Target, 4-hydroxy-2-oxoglutarate aldolase from *Lacticaseibacillus paracasei* subsp. *paracasei*: MELSEYPTFTVIMRGYTPDQADAIMQAMAGFEDQFGVEVTMNTPHALDIIENGNAQYGDKLKIGAGTVLTLDEAKDAIGKGAKFILSPIEFTDDIFAYAKAHKGHHSAGCHVANRSAYHVR

Starting binder, a nanobody, numbered sequentially along the chain shown: QVQLVESGGGLVQPGGRLRLSCAASGFDIDLAALQWYRQSPGTERELVAAIVVIIDMTDYGDSVKGRFTISRDNAKTTVYLEMNSLKPEDTATYYCSALYRLKQYWGRGTQVTVSS

Backbone model:
Amino acid sequence: MELSEYPTFTVIMRGYTPDQADAIMQAMAGFEDQFGVEVTMNTPHALDIIENGNAQYGDKLKIGAGTVLTLDEAKDAIGKGAKFILSPIEFTDDIFAYAKAHKGHHSAGCHVANRSAYHVR
Amino acid sequence: QVQLVESGGGLVQPGGRLRLSCAASGFDIDLAALQWYRQSPGTERELVAAIVVIIDMTDYGDSVKGRFTISRDNAKTTVYLEMNSLKPEDTATYYCSALYRLKQYWGRGTQVTVSS
């Protein structure tokens, strides 16, 4: 996915419960504009939120993972269907290579950014 | 049981102001989106404004942007629609609605009439 395909506005979901995250995503999926949702990896049940959110709202929302600090976290998030991963620090080369290889080999596409999330807020 | 009760409708002159209220009870408002819809005779209901309560995120229909404001009162679980610069085409029945746990709930509606 090209950077120009990235949603203009992304809601950061840090520490919300699965029920709260679902309520946010359900409401945003009904908006006319295409929005993104970033589930921070330090959120309890983050991977379940990403997986279930994609299953239910993935055709309306770009759902990704934030606060991705390790290769294992990147693999886990991408494996659960995250459309993008974001980090507050520069990604290591192995994370970058892994994300790039998987972008090239599945239909989902996964974008890697070396900076904090680009939020237009 | 989900309950949505609208109030504040009435007759107002063009250019006037009106404030609608929706008293919401029987559900966890933080797990919901609250919405205002309107319907004129012979038309489909149209979305006017929405608020995602837990994050206070709002959205508006194009025809009311800049004139209407949705807000809430945490203390009383009430959602408001402030309507400014009212036009005859805003004449409609206004409905409060809630999206909650994959279901949509409706109030009975309140009439707004904008006429000389």

The structures were computed, and each gain or loss in binding was likewise a prediction, not a measurement.

## R101N

Here is what R101N did to this binder: in the prediction, it lowered affinity by a wide margin. Residue 101 sat in the binder's third binding loop, CDR3. In the template, the starting design, Arg101 formed a salt bridge with the target's Asp19. No reliable structure was obtained for the mutant, so its new contacts could not be read. The likely reason is charge: asparagine is polar but neutral, and could not have replaced the ionic pairing with an acidic residue. The substitution was dropped and the template stayed as it was.

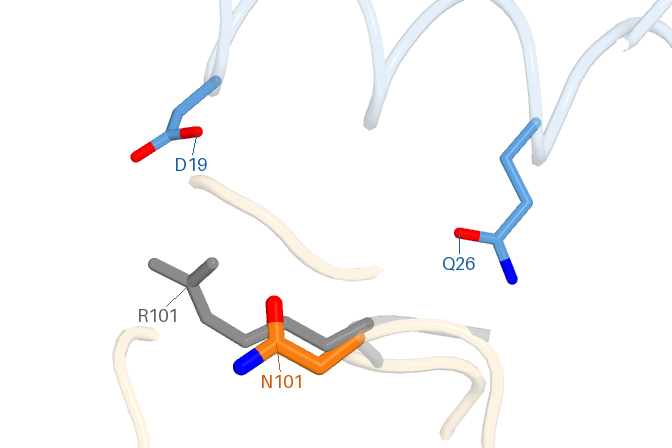
Close-up of R101N laid onto the template's pose, with the old side chain in gray, the new one in orange and the target's Asp19 and Gln26 in blue. These views use one predicted model apiece and draw its polar contacts as dashes; the discussion ignores those that don't recur across predictions.

## I54V

One would have expected the I54V mutant, compared with the template, to bind the target much more weakly. Residue 54 was in the second binding loop, CDR2, where the template's Ile54 rested against the target's Tyr16, Gln20 and Ile24. Valine is also hydrophobic but one carbon smaller, so it may have filled this contact less completely. That is a modest change for so large a predicted loss, and the mutant's interface was not modelled with enough confidence to show what else had shifted. The template kept Ile54.

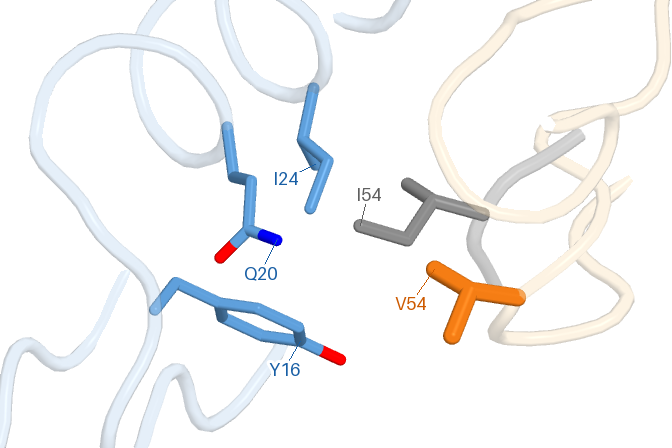
Close-up of I54V with the target's Tyr16, Gln20 and Ile24.

## V52L

The affinity conferred by V52L was predicted to trail that of the template by a large margin. Val52, also in CDR2, packed against the target's Ile24 and Ala27, two hydrophobic residues on a helical part of the surface. Leucine kept the hydrophobic character but added a carbon. The extra bulk may have been hard to accommodate here, though this remained an inference, because the model of the mutant was too uncertain to reveal a clash or a lost contact. Val52 was retained in the template.

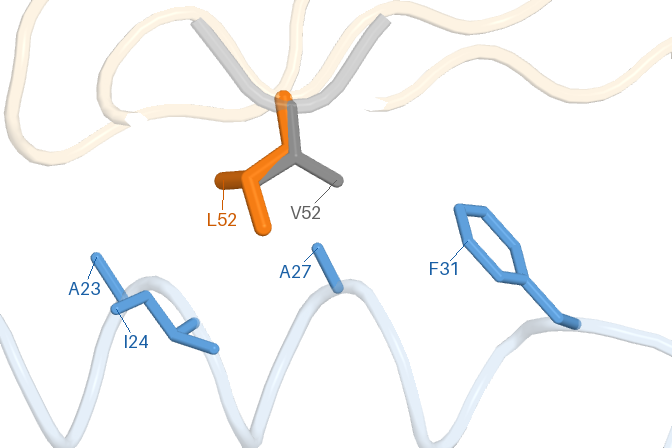
Close-up of V52L with the target's Ala23, Ile24, Ala27 and Phe31.

## L99K

Of the two, the template and the L99K mutant, the better predicted binder of the target was the template, by a plain margin. Leu99 lay in CDR3 and made only slight contact with the target's Gln26. Lysine replaced a hydrophobic side chain with a long, positively charged one. A plausible reason for the loss is the cost of placing a charge where a nonpolar group had been, with no acidic partner identified for it. The mutant's own contacts could not be resolved. The template continued with Leu99.

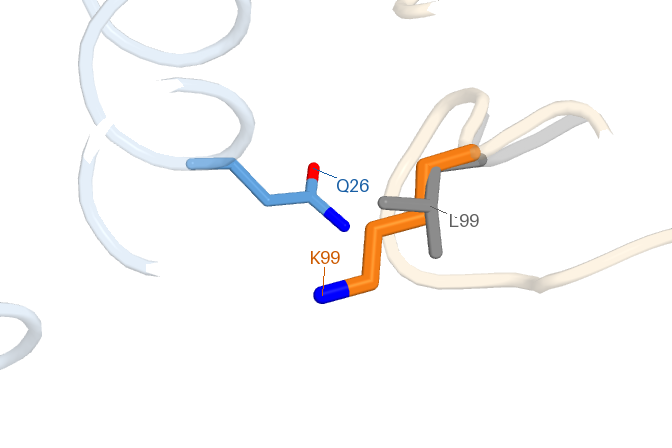
Close-up of L99K with the target's Gln26.

## L102F

Against the template, L102F was predicted to leave the binder a poorer one, by a plain margin. Leu102, in CDR3, touched the target's Gln26 in two ways: its side chain packed there, and its backbone formed a hydrogen bond to the same residue. Phenylalanine is bulkier, and its ring has no polar group to offer the polar Gln26, which may have made it a poorer fit. Whether the backbone hydrogen bond survived could not be judged, since no dependable pose emerged. Leu102 stayed in the template.

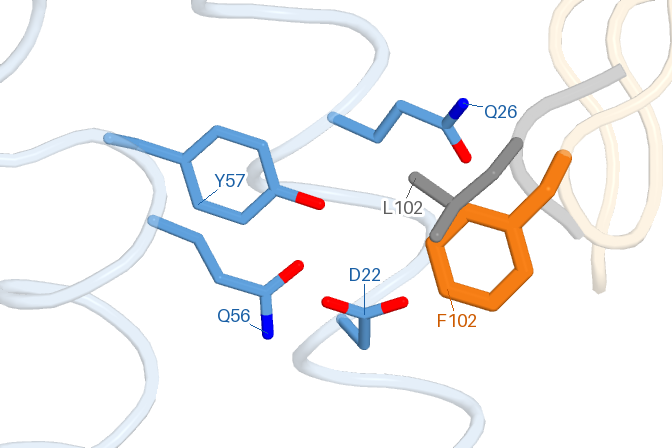
Close-up of L102F with the target's Asp22, Gln26, Gln56 and Tyr57.

## R101Y

R101Y in the binder was likely a far poorer binder than the template, according to the prediction. This mutant returned to the CDR3 position whose arginine paired with the target's Asp19. Tyrosine brought a large aromatic ring and a hydroxyl group but no positive charge. As with the neutral asparagine tried there before, loss of the salt bridge is the simplest explanation, although the mutant's interface again could not be modelled reliably. Arg101 remained in the template.

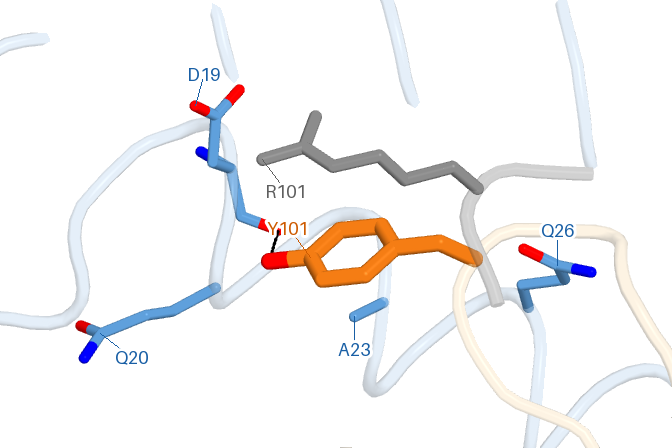
Close-up of R101Y with the target's Asp19, Gln20, Ala23 and Gln26.

## I55L

Here is what I55L did to this binder: it was predicted to lower affinity by a wide margin. In the template, Ile55 of CDR2 packed against the target's Val11 and Ile24, both hydrophobic. Leucine has the same number of carbons and the same nonpolar character, differing only in where the side chain branches. Size and polarity therefore did not account for the loss, and without a trustworthy pose of the mutant the contacts offered no explanation either. The template kept Ile55.

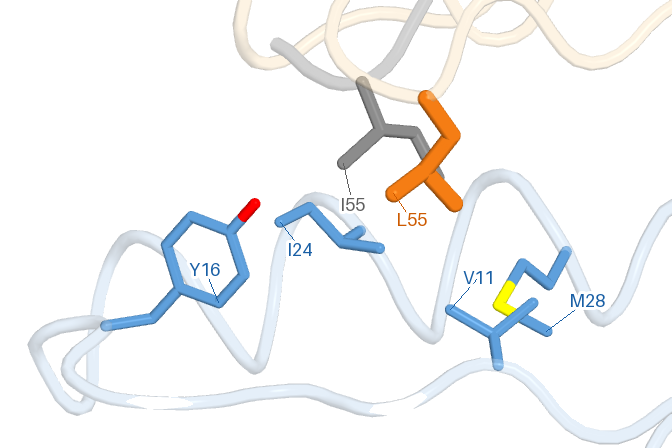
Close-up of I55L with the target's Val11, Tyr16, Ile24 and Met28.

## A50G

One would have expected the A50G mutant to bind the target about as tightly as the template. Ala50, at the start of CDR2, made only marginal contact with the target's Phe31, and Gly50 did the same. Removing a single methyl group from so light a contact plausibly cost little. Elsewhere, the binder's framework residue Leu47 now packed on Phe31, while the binder's Asp59 came up against the target's Asp33, a pairing of like charges. With no predicted gain, the substitution was not carried forward.

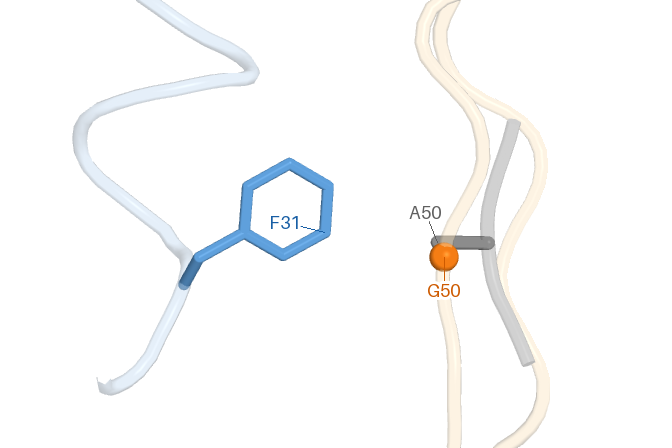
Close-up of A50G with the target's Phe31.

## D59W

The affinity conferred by D59W was predicted to exceed that of the template. Asp59, toward the end of CDR2, had packed on the target's Phe31. Trp59 kept that contact and added a hydrogen bond to the target's Gln34. A large aromatic side chain probably suited the aromatic Phe31 better than a small, negatively charged one.

Other contacts shifted too. The binder's Leu102 reached the target's Gln56 and Tyr57, while two contacts with the target's Asp19 disappeared: the packing of Leu31 and the salt bridge from Arg101. The predicted improvement came despite those losses. D59W was carried forward, and the template now contained Trp59.

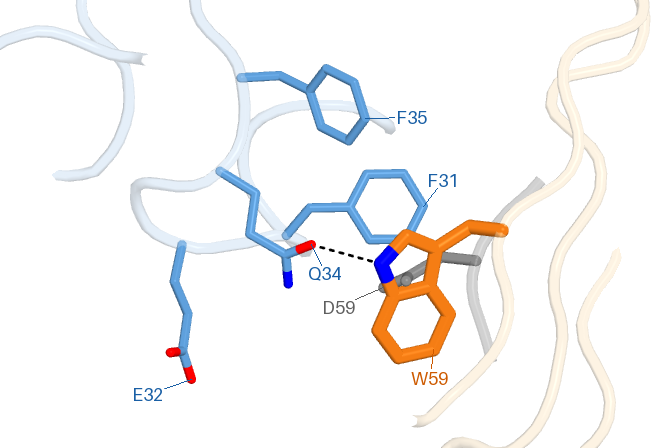
Close-up of D59W with the target's Phe31, Glu32, Gln34 and Phe35.

## L102H

Of the two, the template and the L102H mutant, the better predicted binder of the target was the mutant, by a large margin. Leu102 in CDR3 had packed on the target's Gln56 and Tyr57, with its backbone hydrogen-bonded to Gln26. His102 kept the backbone bond, packed on Gln26, and added side-chain hydrogen bonds to both Asp22 and Gln26. The likely advantage is polarity: histidine can hydrogen-bond to these polar neighbors, which leucine's side chain cannot do.

Around it, the binder's Leu31 regained its packing on Asp19, and Val52 packed on Ile24 and Phe31. Trp59 lost its hydrogen bond to Gln34. L102H was carried forward, giving a template with both Trp59 and His102.

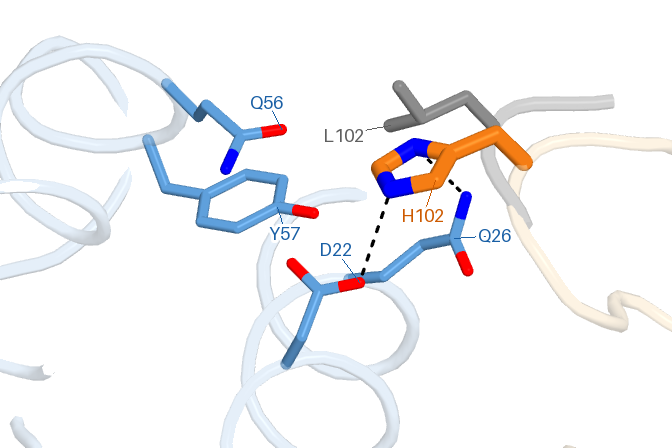
Close-up of L102H with the target's Asp22, Gln26, Gln56 and Tyr57.

## W59D

Against the template, W59D was predicted to leave the binder a poorer one, by a plain margin. This substitution restored the original aspartate while His102 stayed in place. In the template, Trp59 packed on the target's Phe31 and Phe35 and hydrogen-bonded to Asp33. Asp59 kept only the packing on Phe31 and brought its negative charge close to that of Asp33. Loss of aromatic contact together with like-charge repulsion probably explains the result.

Nearby, the binder's Leu47 and Ala50 no longer packed on Phe31, and Ile55 lost Val11, although Met57 gained it. The template kept Trp59.

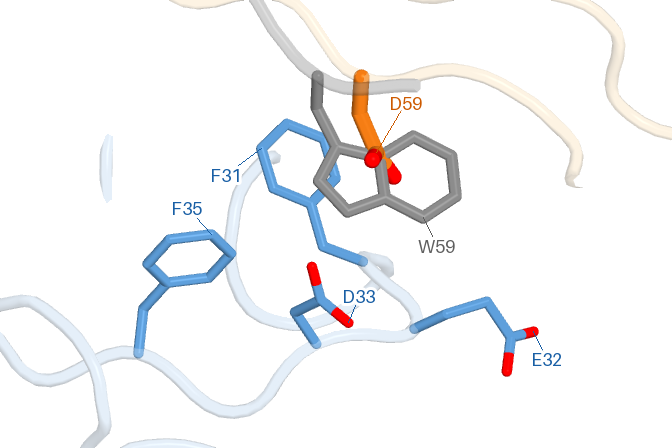
Close-up of W59D with the target's Phe31, Glu32, Asp33 and Phe35.

## A50N

A50N in the binder was likely a far poorer binder than the template. In this template, Ala50 of CDR2 packed on the target's Phe31. Asn50 lost that contact and only grazed Ala27. Asparagine is both larger and more polar than alanine, and so was probably poorly suited to a place beside a phenylalanine ring.

The disturbance spread along CDR2: the binder's Val52 and Met57 also lost their packing on Phe31, and Ile55 lost its contact with Val11, which Met57 picked up instead. Ala50 stayed in the template.

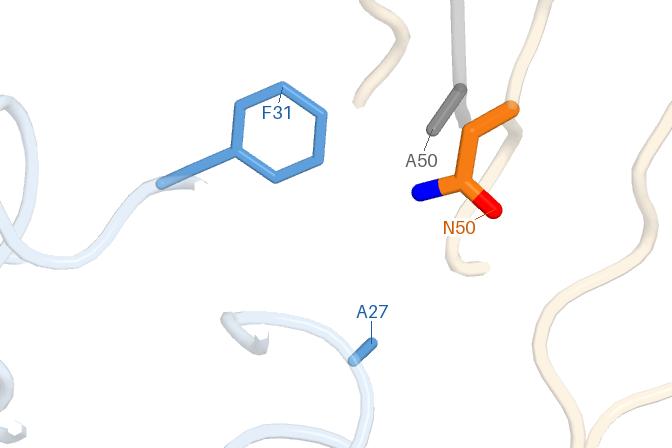
Close-up of A50N with the target's Ala27 and Phe31.

## A33G

Here is what A33G did to this binder: by prediction, it left affinity about unchanged. Ala33, in the first binding loop, CDR1, met the target's Ala27 only lightly, and Gly33 did likewise. The small loss of side chain at a marginal contact fits the neutral outcome. Some modelled contacts did change elsewhere: the binder's Leu47 lost Phe31, His102 lost its side-chain hydrogen bond to Gln26, and contact with Val11 passed from Ile55 to Met57. Why these shifts carried no visible cost was not clear. The template was left unchanged.

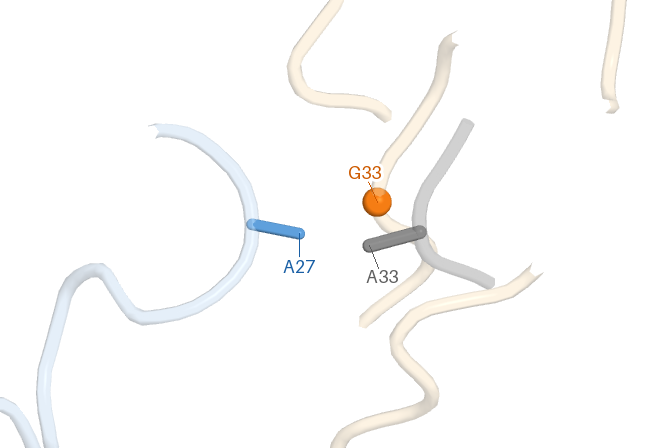
Close-up of A33G with the target's Ala27.

## K103Q

One would have expected the K103Q mutant to bind the target about as tightly as the template. Lys103 was in CDR3, next to the important His102, but its own side chain made no more than a glancing contact with the target's Gln26. Gln103 had no lasting contact with the target at all. Glutamine removed the positive charge, yet so little rested on this side chain that its replacement plausibly mattered little. The substitution was not adopted.

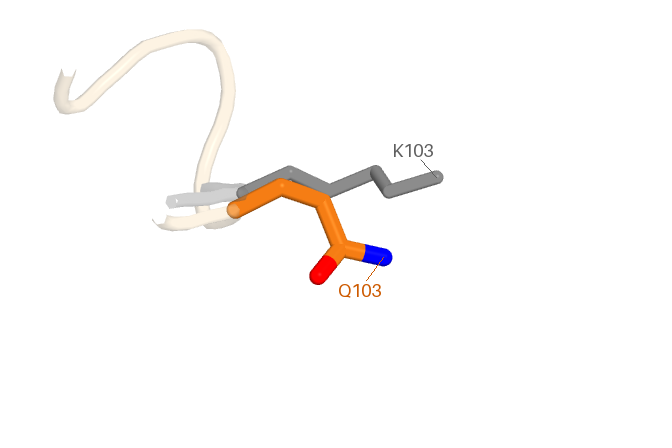
Close-up of K103Q, with no target residue close enough to be drawn.

## Q104N

The affinity conferred by Q104N was predicted to be about equal to that of the template. Gln104, farther along CDR3, had no stable contact with the target, and neither did Asn104. The two side chains carry the same amide group, with asparagine one carbon shorter. A small change in a side chain that did not engage the target would be expected to have little effect. Gln104 remained in the template.

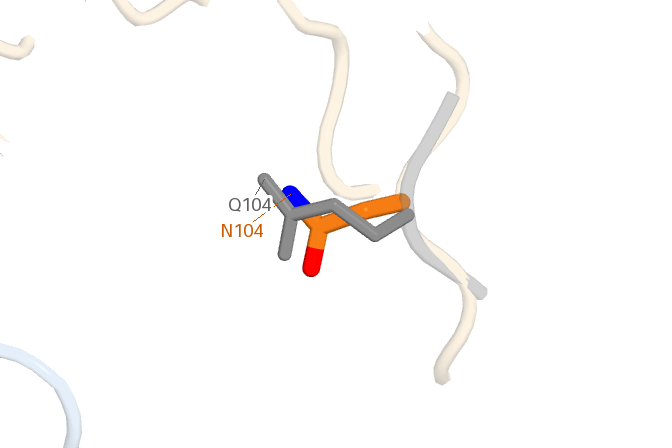
Close-up of Q104N, with no target residue close enough to be drawn.

## R101D

Of the two, the template and the R101D mutant, the better predicted binder of the target was the template, by a plain margin. Arg101 of CDR3 held a salt bridge with the target's Asp19 in this template. Asp101 lost it and only brushed Gln26, while the binder's Leu31 also gave up its packing on Asp19. Aspartate reversed the charge, so the attraction to Asp19 could not be maintained. This agreed with the losses predicted for the neutral asparagine and tyrosine on the earlier template. Arg101 was kept.

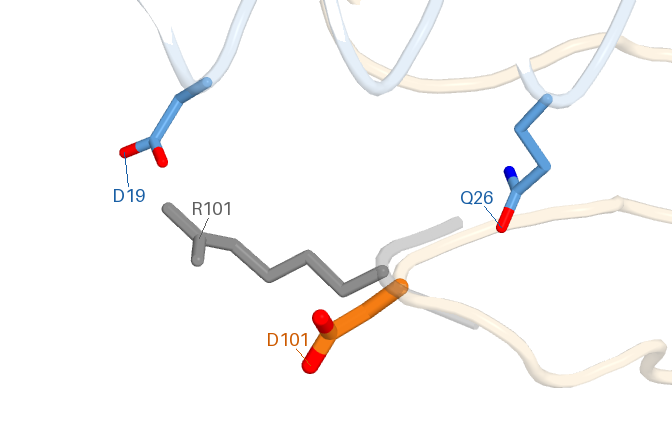
Close-up of R101D with the target's Asp19 and Gln26.

## I54L

Against the template, I54L was predicted to leave the binder essentially unchanged. Ile54 of CDR2 packed on the target's Tyr16, Gln20 and Ile24, and Leu54 packed on the same three residues. Leucine matches isoleucine in size and hydrophobicity, which probably let it fill the same space. The smaller valine had been predicted to do far worse here, but in the starting design, so the two results were not strictly comparable. The template retained Ile54.

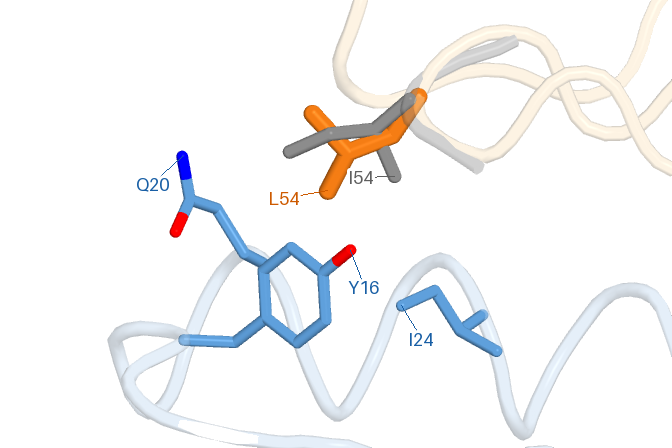
Close-up of I54L with the target's Tyr16, Gln20 and Ile24.

## K103R

K103R in the binder was likely on par with the template. Both Lys103 and Arg103 made only faint contact with the target's Gln26 from their place in CDR3. The substitution preserved the positive charge and changed mainly the shape of the side chain's end. Since removing the charge altogether had also been predicted to be neutral, this position appeared to contribute little through its side chain. Lys103 stayed in the template.

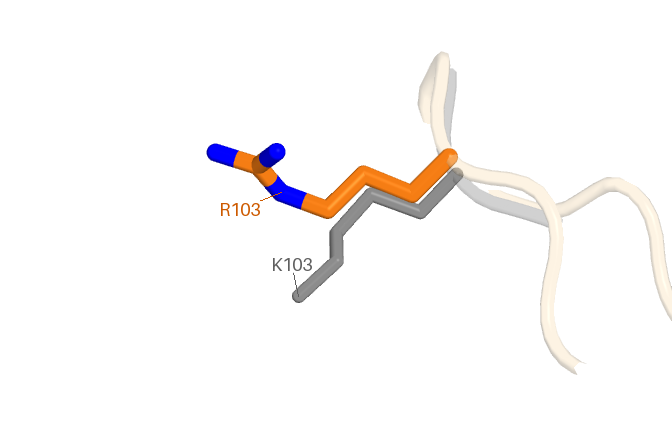
Close-up of K103R, with no target residue close enough to be drawn.

## Final design

The best design overall carried two substitutions relative to the start, D59W and L102H, and was predicted to bind far better than the starting binder. Its sequence was: QVQLVESGGGLVQPGGRLRLSCAASGFDIDLAALQWYRQSPGTERELVAAIVVIIDMTWYGDSVKGRFTISRDNAKTTVYLEMNSLKPEDTATYYCSALYRHKQYWGRGTQVTVSS

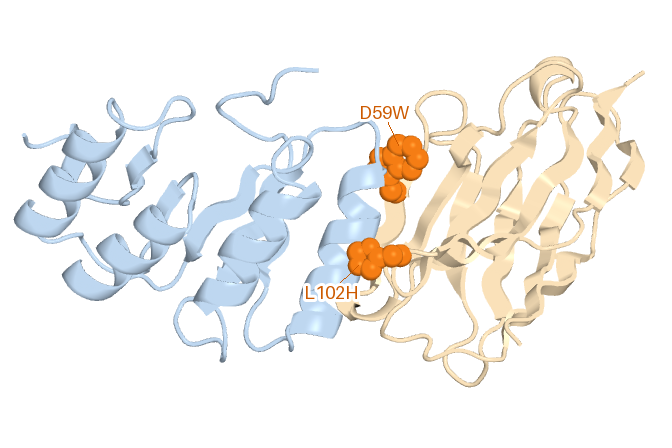
The whole final complex, with the target in pale blue, the binder in pale orange and the side chains that differ from the start shown as orange spheres.

## What this target wanted from a binder

The predictions favored a hydrophobic CDR2 flanked by a few well-placed polar contacts. At binder position 59, they favored a large aromatic side chain against the target's Phe31 and Phe35. Tryptophan was preferred over aspartate in both directions of exchange, and a negative charge near the target's Asp33 was best avoided.

At position 102, histidine was favored for its hydrogen bonds to the target's Asp22 and Gln26. Leucine was weaker, and phenylalanine was weaker still in the starting design. At position 101, arginine was favored opposite Asp19: neutral and negative replacements were all predicted to lose affinity.

Along the rest of CDR2, fit seemed to matter as much as hydrophobicity. Position 50 called for a very small residue, alanine or glycine, and not asparagine. Position 52 favored valine over leucine, and position 55 isoleucine over leucine, the latter for reasons the contacts did not reveal. Position 54 accepted isoleucine or leucine, while valine was predicted to be poor in the starting design. Met57 also packed on the target's hydrophobic patch, as Leu31 did on Asp19 and Gln20, but neither was varied.

In CDR3, a hydrophobic residue at position 99 was preferred over lysine. Positions 33, 103 and 104 tolerated the conservative changes tried, so they offered little leverage in these predictions.